# Nanobody substitutions against the UPF0102 protein DNJ96_06500

The target is the UPF0102 protein DNJ96_06500 from Gammaproteobacteria.

Target sequence: MNDDRRQDSGRAAEARALAFLSAKGLRLLARNWSCRSGEIDLVMLDGGTVVFVEVRYRKHSAWGGALESIDARKRQKLIRTAQFFLLKEQRWSNHPCRFDVIAMDSEQEINWLRNAFDG

Starting nanobody, numbered sequentially: QVQLVESGGGLVQAGGSLRLSCAASGRTSSIDIMGWFRQAPGKEREFVAAIFLSDGIPYYADSVKGRFTISRDNAKNTVYLQMNSLKPEDTAVYYCAALLPLSSSSLRSRDRLYWGQGTQVTVSS

Predicted structure:
């Protein structure tokens, strides 16, 4: 087995984020949804709202300001990918939507940032 | 509100070409992405191609990649679908779609997706 530990950590973080959000009552619409403009880790439904989720894992809990560390280029890629999702999955196009961040540290603590940035 | 009018449909022999146009009117400066969908009788509407109006970056369904080209003319508020190497399987009503941008104020908007009335494309063998 080649060094898949980084992929395994990312998959583990994503799986934990999904389980966490599901326990909060959100329903999974898509996982690792991608196109040429980017990838969305999780697309969830919260009541009638489509939630685009970025899952972040940090090795050190001293990494403050998780939202401020998401650079503008990454945000633009996420917004653009979400727009393409909404066009392709047209049943969701007219639903309200938001962007959330699930941030995890090395102690597996989950910080759920609702409406983490504007769409 | 946005209005979309498709044109350019018709009957063409297999292997031929056809160019569809979709002209947008109304609040066109607020459109973020435009695209084409198609629906054959008895089938669900399926994605064909899309283009972001800001930079012209196109996206295609796998079934049309290499044969169809989407392009835009922002001065005319129009997008085009150049369809080459047409096959009978491409027979469908082709619909233009426009999607308005996301924003925090649009979280409550329910009218972000607009459709044209469709134009028939028939590819005979």
């Amino acid at each position: 087995m080649n060094d898949d530990r980084r992929q395994d950590s990312g998959r583990a973080a994503e799986a934990r984020a999904l389980a966490f959000l599901s326990a909060k009552g959100l329903r999974l619409l898509a996982r690792n949804w991608s196109c040429r403009s980017g990838e969305i880790d999780l697309v969830m439904l919260d009541g009638g709202t489509v939630v685009f989720v970025e899952v972040r894992y940090r090795k050190h809990s001293a990494w403050g300001g998780a939202l401020e560390s998401i650079d503008a280029r990454k945000r633009q890629k996420l917004i653009r990918t979400a727009q393409f999702f909404l066009l392709k999955e047209q049943r969701w196009s007219n639903h309200p939507c938001r962007f959330d961040v699930i941030a995890m540290d090395s102690e597996q603590e989950i910080n759920w940032l609702r409406n983490a940035f504007d769409g | 509100q946005v209005q979309l009018v498709e044109s350019g449909g018709g009957l063409v022999q297999a292997g031929g070409s056809l160019r569809l146009s979709c002209a947008a009117s109304g609040r066109t400066s607020s459109i973020d992405i435009m695209g084409w969908f198609r629906q054959a009788p008895g089938k669900e509407r399926e994605f064909v191609a899309a283009i972001f109006l800001s930079d012209g970056i196109p996206y295609y369904a796998d079934s049309v990649k290499g044969r169809f080209t989407i392009s835009r003319d922002n001065a005319k508020n129009t997008v085009y679908l150049q369809m080459n190497s047409l096959k009978p399987e491409d027979t469908a009503v082709y619909y233009c779609a426009a999607l308005l941008p996301l924003s925090s104020s649009s979280l409550r908007s329910r009218d972000r997706l607009y459709w044209g009335q469709g134009t028939q494309v028939t590819v005979s063998s």

Every structure and binding effect described here is predicted by computation, not measured.

## The CDRs and the target's helix and strand

P58T/L107Q is expected to leave affinity essentially unchanged. In CDR2, Thr58 keeps proline's hydrogen bond to target Arg36, which uses the binder's backbone. In CDR3, Leu107 rests against target Cys97, whereas Gln107 only grazes Pro96. The starting design remains the incumbent, the best design so far.

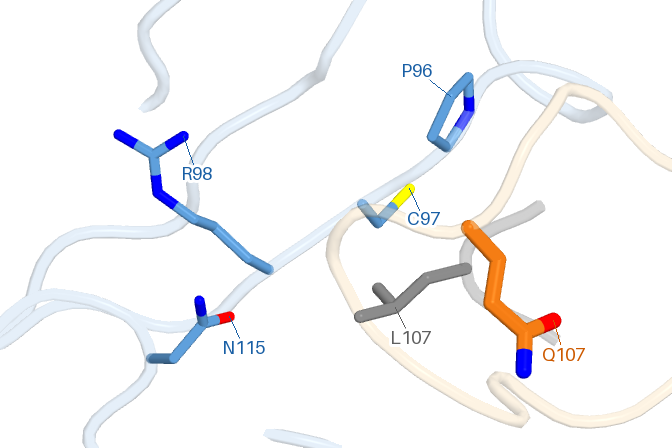
L107Q near target Pro96 and Cys97, with the old side chain gray, the new one orange and target residues blue. The close-ups each come from a single predicted structure, whose polar contacts are dashed; the text follows the consensus of the predictions, so the two can differ.

I33F/L99M/L107M/R112Y is expected to reduce affinity sharply. The variant cannot be placed reliably on the target. In the incumbent, CDR1 Ile33 and CDR3 Leu99 cover target Leu87 on the helix, Leu107 meets Cys97, and CDR3 Arg112 hydrogen-bonds to the backbone of target Ser93 and His95. Disturbing these together may be too much, but no single substitution can be blamed.

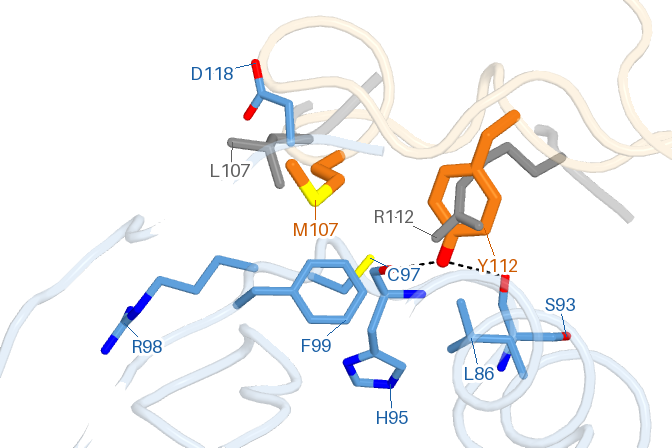
R112Y and L107M with target Ser93, His95 and Cys97.

A large reduction in affinity is also expected for I33L/A50G/F52Y/Y59W. Leu33 still reaches target Leu87. In CDR2, Gly50 gives up alanine's light contact with the helix, Tyr52 trades packing against target Gln83 for a hydrogen bond to the Arg80 backbone, and Trp59 loses tyrosine's hydrogen bond to Ser37. Binder Leu99 also separates from target Leu86 and Leu87, suggesting a poorer fit to the helix.

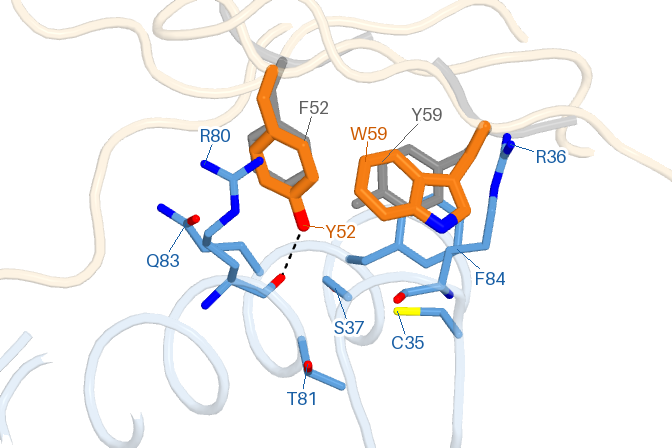
Y59W and F52Y with target Arg36, Ser37, Arg80 and Phe84.

## CDR2 at the Arg36 loop and the edges of CDR3

With D32S/P58T/S103T/S109P, expected affinity holds steady. CDR1 Ser32 loses aspartate's hydrogen bond to target Gln83, while Thr58 preserves the backbone bond to Arg36. In CDR3, Thr103 stays peripheral and Pro109 gains contact with target Pro96. These changes may be minor or may cancel.

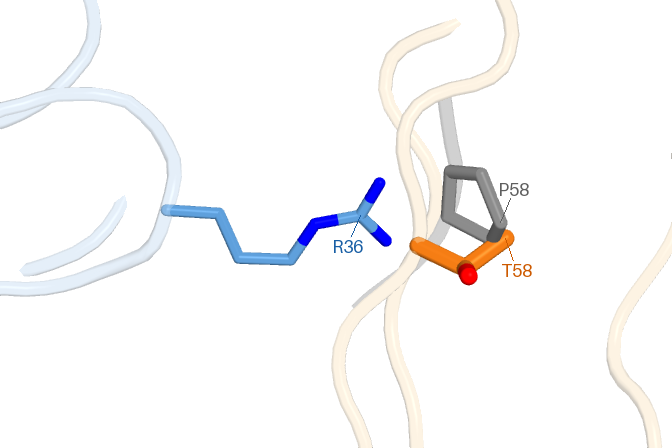
P58T beside target Arg36.

P58L/S104E likewise makes no appreciable difference to expected affinity. Leu58 retains the backbone bond to target Arg36, so side-chain identity seems to matter little here. CDR3 Glu104 loses only serine's faint contact with target Asp118. The starting design remains the incumbent.

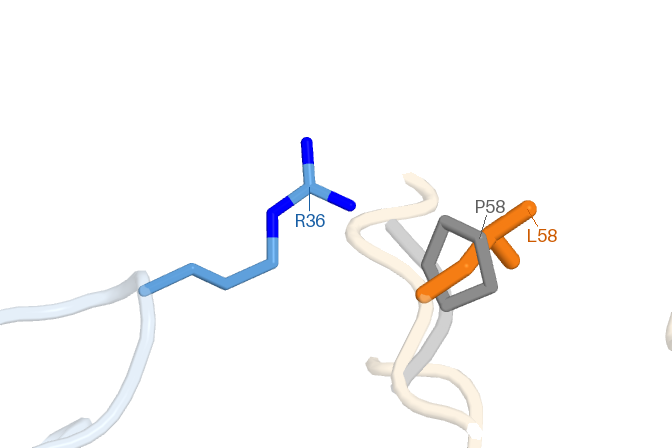
P58L beside target Arg36.

I57E/L100R/S104A/D111K is expected to enhance affinity and becomes the incumbent. CDR2 Glu57 replaces isoleucine's packing against target Arg36 with a salt bridge. In CDR3, Arg100 keeps the backbone bond to target Gln83, Ala104 makes no lasting contact, and Lys111 stays marginal near Asn94. Binder Arg110 gains a main-chain bond with that asparagine. Pairing opposite charges is a plausible benefit, but the variant does not isolate it.

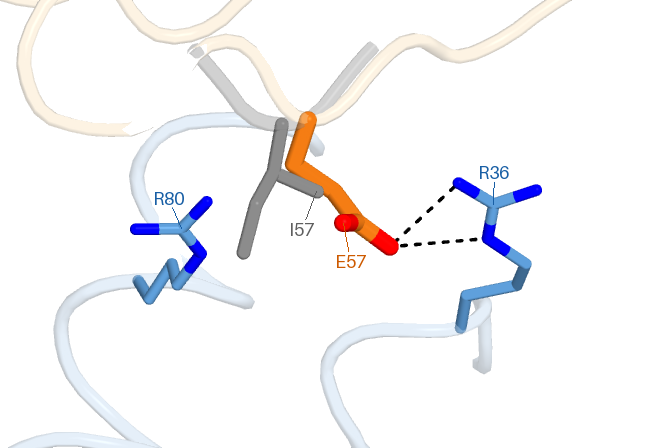
I57E with target Arg36 and Arg80.

## CDR3 along the Cys97 strand

P101A/L107Q is expected to enhance affinity further, and both substitutions are carried forward. Ala101, like the proline, only skims target Gln83. Leu107 lies loosely over the strand in the preceding incumbent, whereas Gln107 pairs its backbone with target Cys97 and nestles against Phe99. Its amide also hydrogen-bonds to target Asp118 and the backbone of Cys97 and Gly119. L107Q forms none of these bonds in the first variant, so removing the rigid proline, or the substitutions already adopted, may let the loop settle differently.

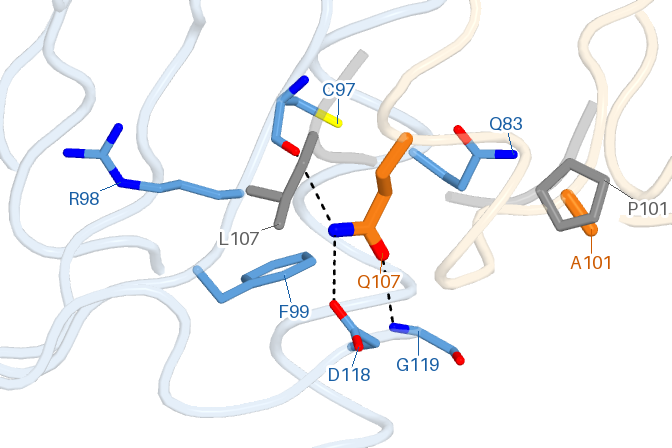
L107Q and P101A with target Gln83, Cys97, Phe99 and Asp118, the old binder overlaid on the new pose.

L102Q/R110A is expected to reduce affinity. Leu102 occupies a largely hydrophobic patch formed by target Ile79, Gln83, Leu86 and Phe99, which the polar Gln102 leaves for Cys97 and Gly119. Ala110 lacks arginine's contact with target Pro96. The binder also loses the Glu57 salt bridge and the Gln107 backbone pairing, suggesting that the disturbance spreads.

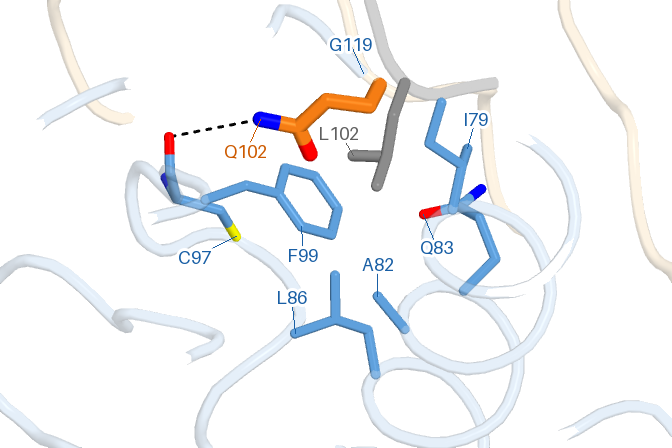
L102Q with target Ile79, Leu86, Cys97 and Phe99.

Expected affinity also falls with F52Y/S103G/A104G/Q107L. Tyr52 again exchanges target Gln83 for the Arg80 backbone. Gly103 stays peripheral, and Gly104 replaces alanine's packing against target Asp118, present in the incumbent, with a main-chain bond. Leu107 preserves backbone pairing with target Cys97 but cannot make glutamine's side-chain hydrogen bonds. That loss, or the flexibility of adjacent glycines, could explain the decline.

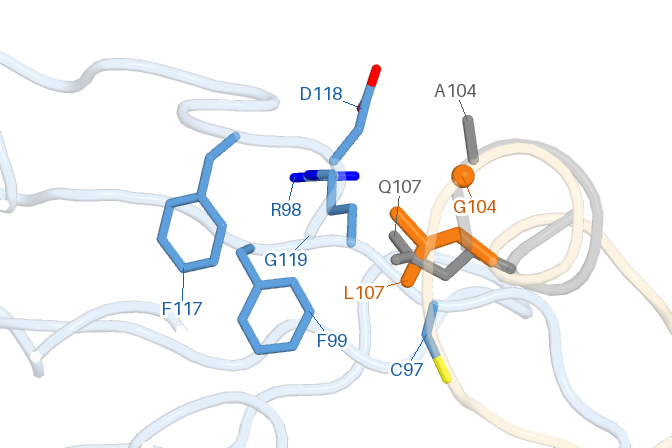
Q107L and A104G with target Cys97, Asp118 and Gly119.

## CDR2 and the target's arginines

D55E/A104D is expected to reduce affinity. CDR2 Glu55 maintains aspartate's salt bridge to target Arg80, while Asp104 loses alanine's contact with target Asp118. Like charges may repel there, although Glu104 was tolerated in the starting design, where this contact was faint. Binder Ile33 and framework Phe37 also lose some contact with the helix.

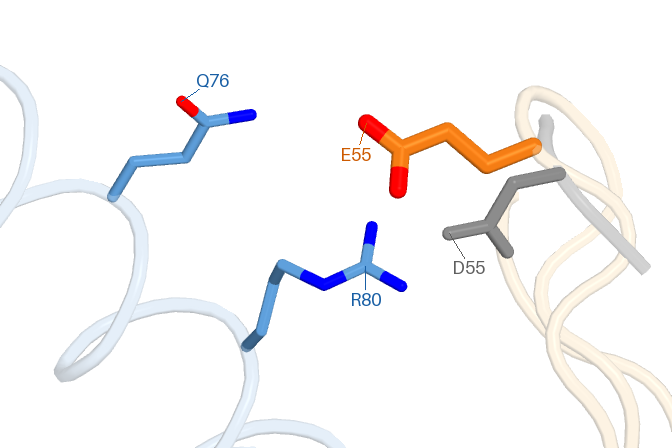
D55E with target Gln76 and Arg80.

For E57I/P58T, affinity is expected to stay about level, and the incumbent stands. Thr58 retains the backbone bond to target Arg36, but Ile57 forfeits the salt bridge and only brushes Arg36 and Arg80. The bridge therefore appears dispensable here, which weakens the case that it drove the earlier gain.

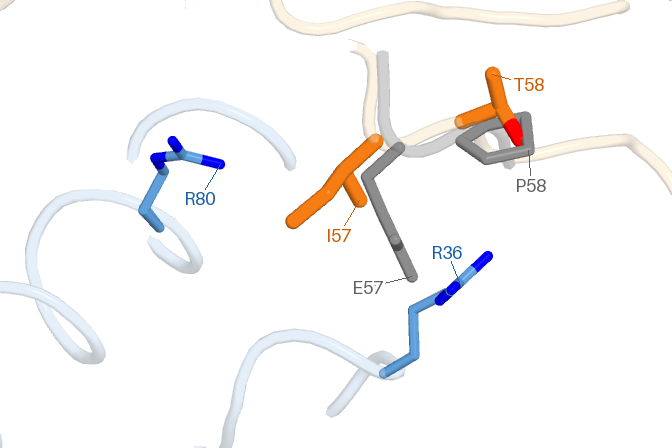
E57I and P58T with target Arg36 and Arg80.

## Contacts across CDR2 and CDR3

Y59Q/Q107A/K111E/R112L is expected to reduce affinity greatly. Gln59 reproduces tyrosine's contacts with target Cys35, Arg36, Ser37 and Phe84, and Glu111 remains marginal. Ala107, however, loses glutamine's hydrogen bonds, and Leu112 cannot replace arginine's bonds to the backbone of target Ser93 and His95. These CDR3 losses are the likeliest cause.

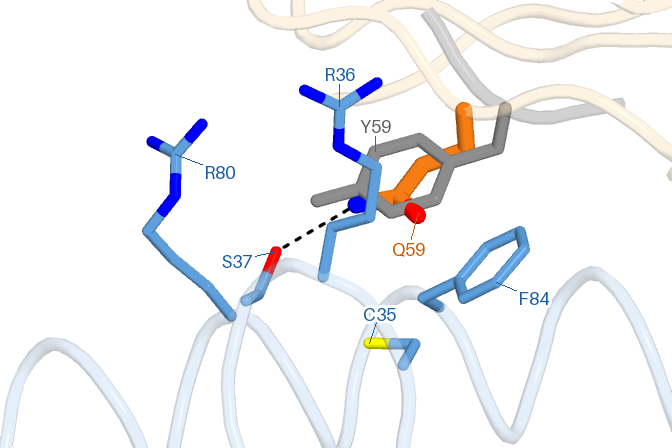
Y59Q with target Cys35, Arg36, Ser37 and Phe84.

A steep drop in affinity is expected from A50D/F52N/Y59F/L113W. No dependable binding mode emerges, so any explanation rests on the incumbent. Asp50 would put a charge where alanine meets target Phe84, and Asn52 removes the ring lying against Arg80 and Gln83. Phe59 lacks the hydroxyl that can bond to target Ser37, while CDR3 Trp113 may crowd leucine's place beside Ser93.

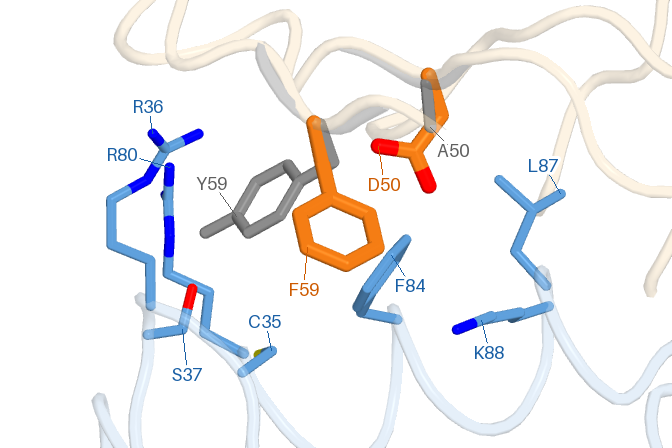
Y59F and A50D with target Ser37, Phe84 and Leu87, the variant overlaid on the incumbent's pose.

E57I/A101S/Q107L/R108Y is expected to reduce affinity. Ile57 gives up the salt bridge to target Arg36, while Ser101 and Tyr108, like their predecessors, make only glancing contact. Leu107 again keeps the backbone pairing but loses the amide's hydrogen bonds. Because E57I was tolerated earlier, Q107L is the leading suspect, though it is not isolated.

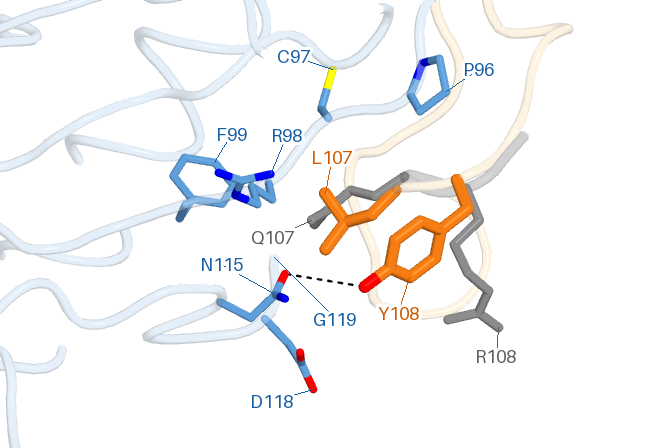
Q107L and R108Y with target Pro96, Cys97 and Asp118.

R100F/L102D is expected to reduce affinity severely. Neither new residue keeps a stable contact, so the backbone bond from position 100 to target Gln83 and leucine's hydrophobic packing both disappear. Gln107 also loses its pairing with target Cys97. The cost of burying an aspartate probably helps displace CDR3.

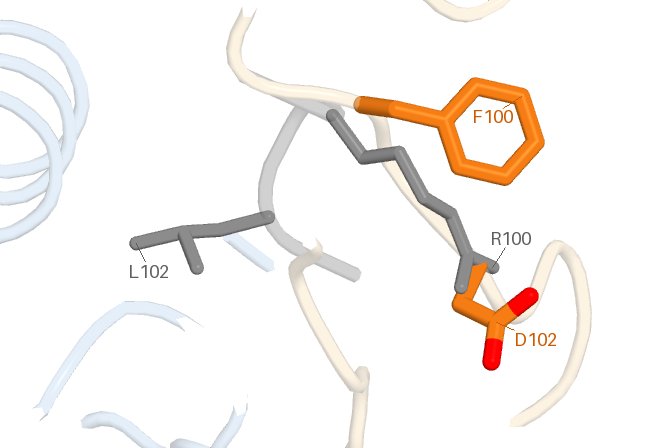
L102D and R100F, with the old binder overlaid on the new pose and no target residue near enough to draw.

## The complete interface

The best design carries I57E/L100R/P101A/S104A/L107Q/D111K. Its interface is predicted with confidence, and it is expected to enhance affinity substantially over the starting nanobody.

Final sequence: QVQLVESGGGLVQAGGSLRLSCAASGRTSSIDIMGWFRQAPGKEREFVAAIFLSDGEPYYADSVKGRFTISRDNAKNTVYLQMNSLKPEDTAVYYCAALRALSASSQRSRKRLYWGQGTQVTVSS

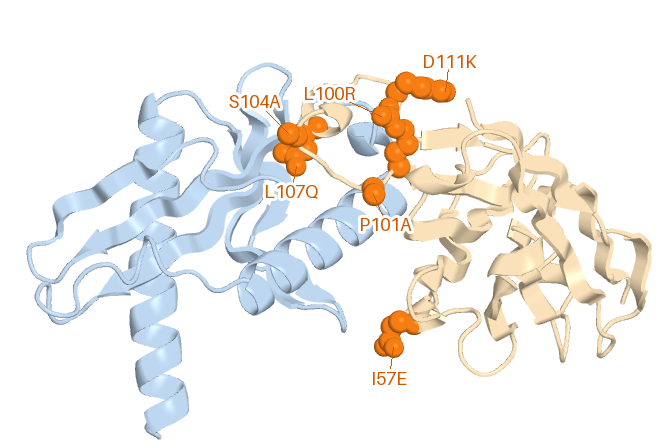
The final complex, with the target pale blue, the binder pale orange and side chains differing from the start as orange spheres.

The predictions favor nonpolar coverage of the target helix around Phe84, Leu86 and Leu87, supplied by binder Ile33, Phe37, Phe47, Ala50, Leu99 and Leu102. In CDR2, they favor Phe52 and an acidic residue at 55 against target Arg80, with Tyr59 bridging Ser37 and Phe84. In CDR3, they favor side chains that hydrogen-bond to exposed target backbone: Arg112 at Ser93 and His95, and Gln107, accompanied by Ala101, at Cys97 and Gly119.

Binder position 58 accepts varied side chains, and the salt bridge from 57 appears optional. The predictions disfavor polar or charged residues at 102, replacement of Phe52, and loss of the hydrogen-bonding side chains at 107 and 112. Each of these preferences is inferred from variants carrying several substitutions.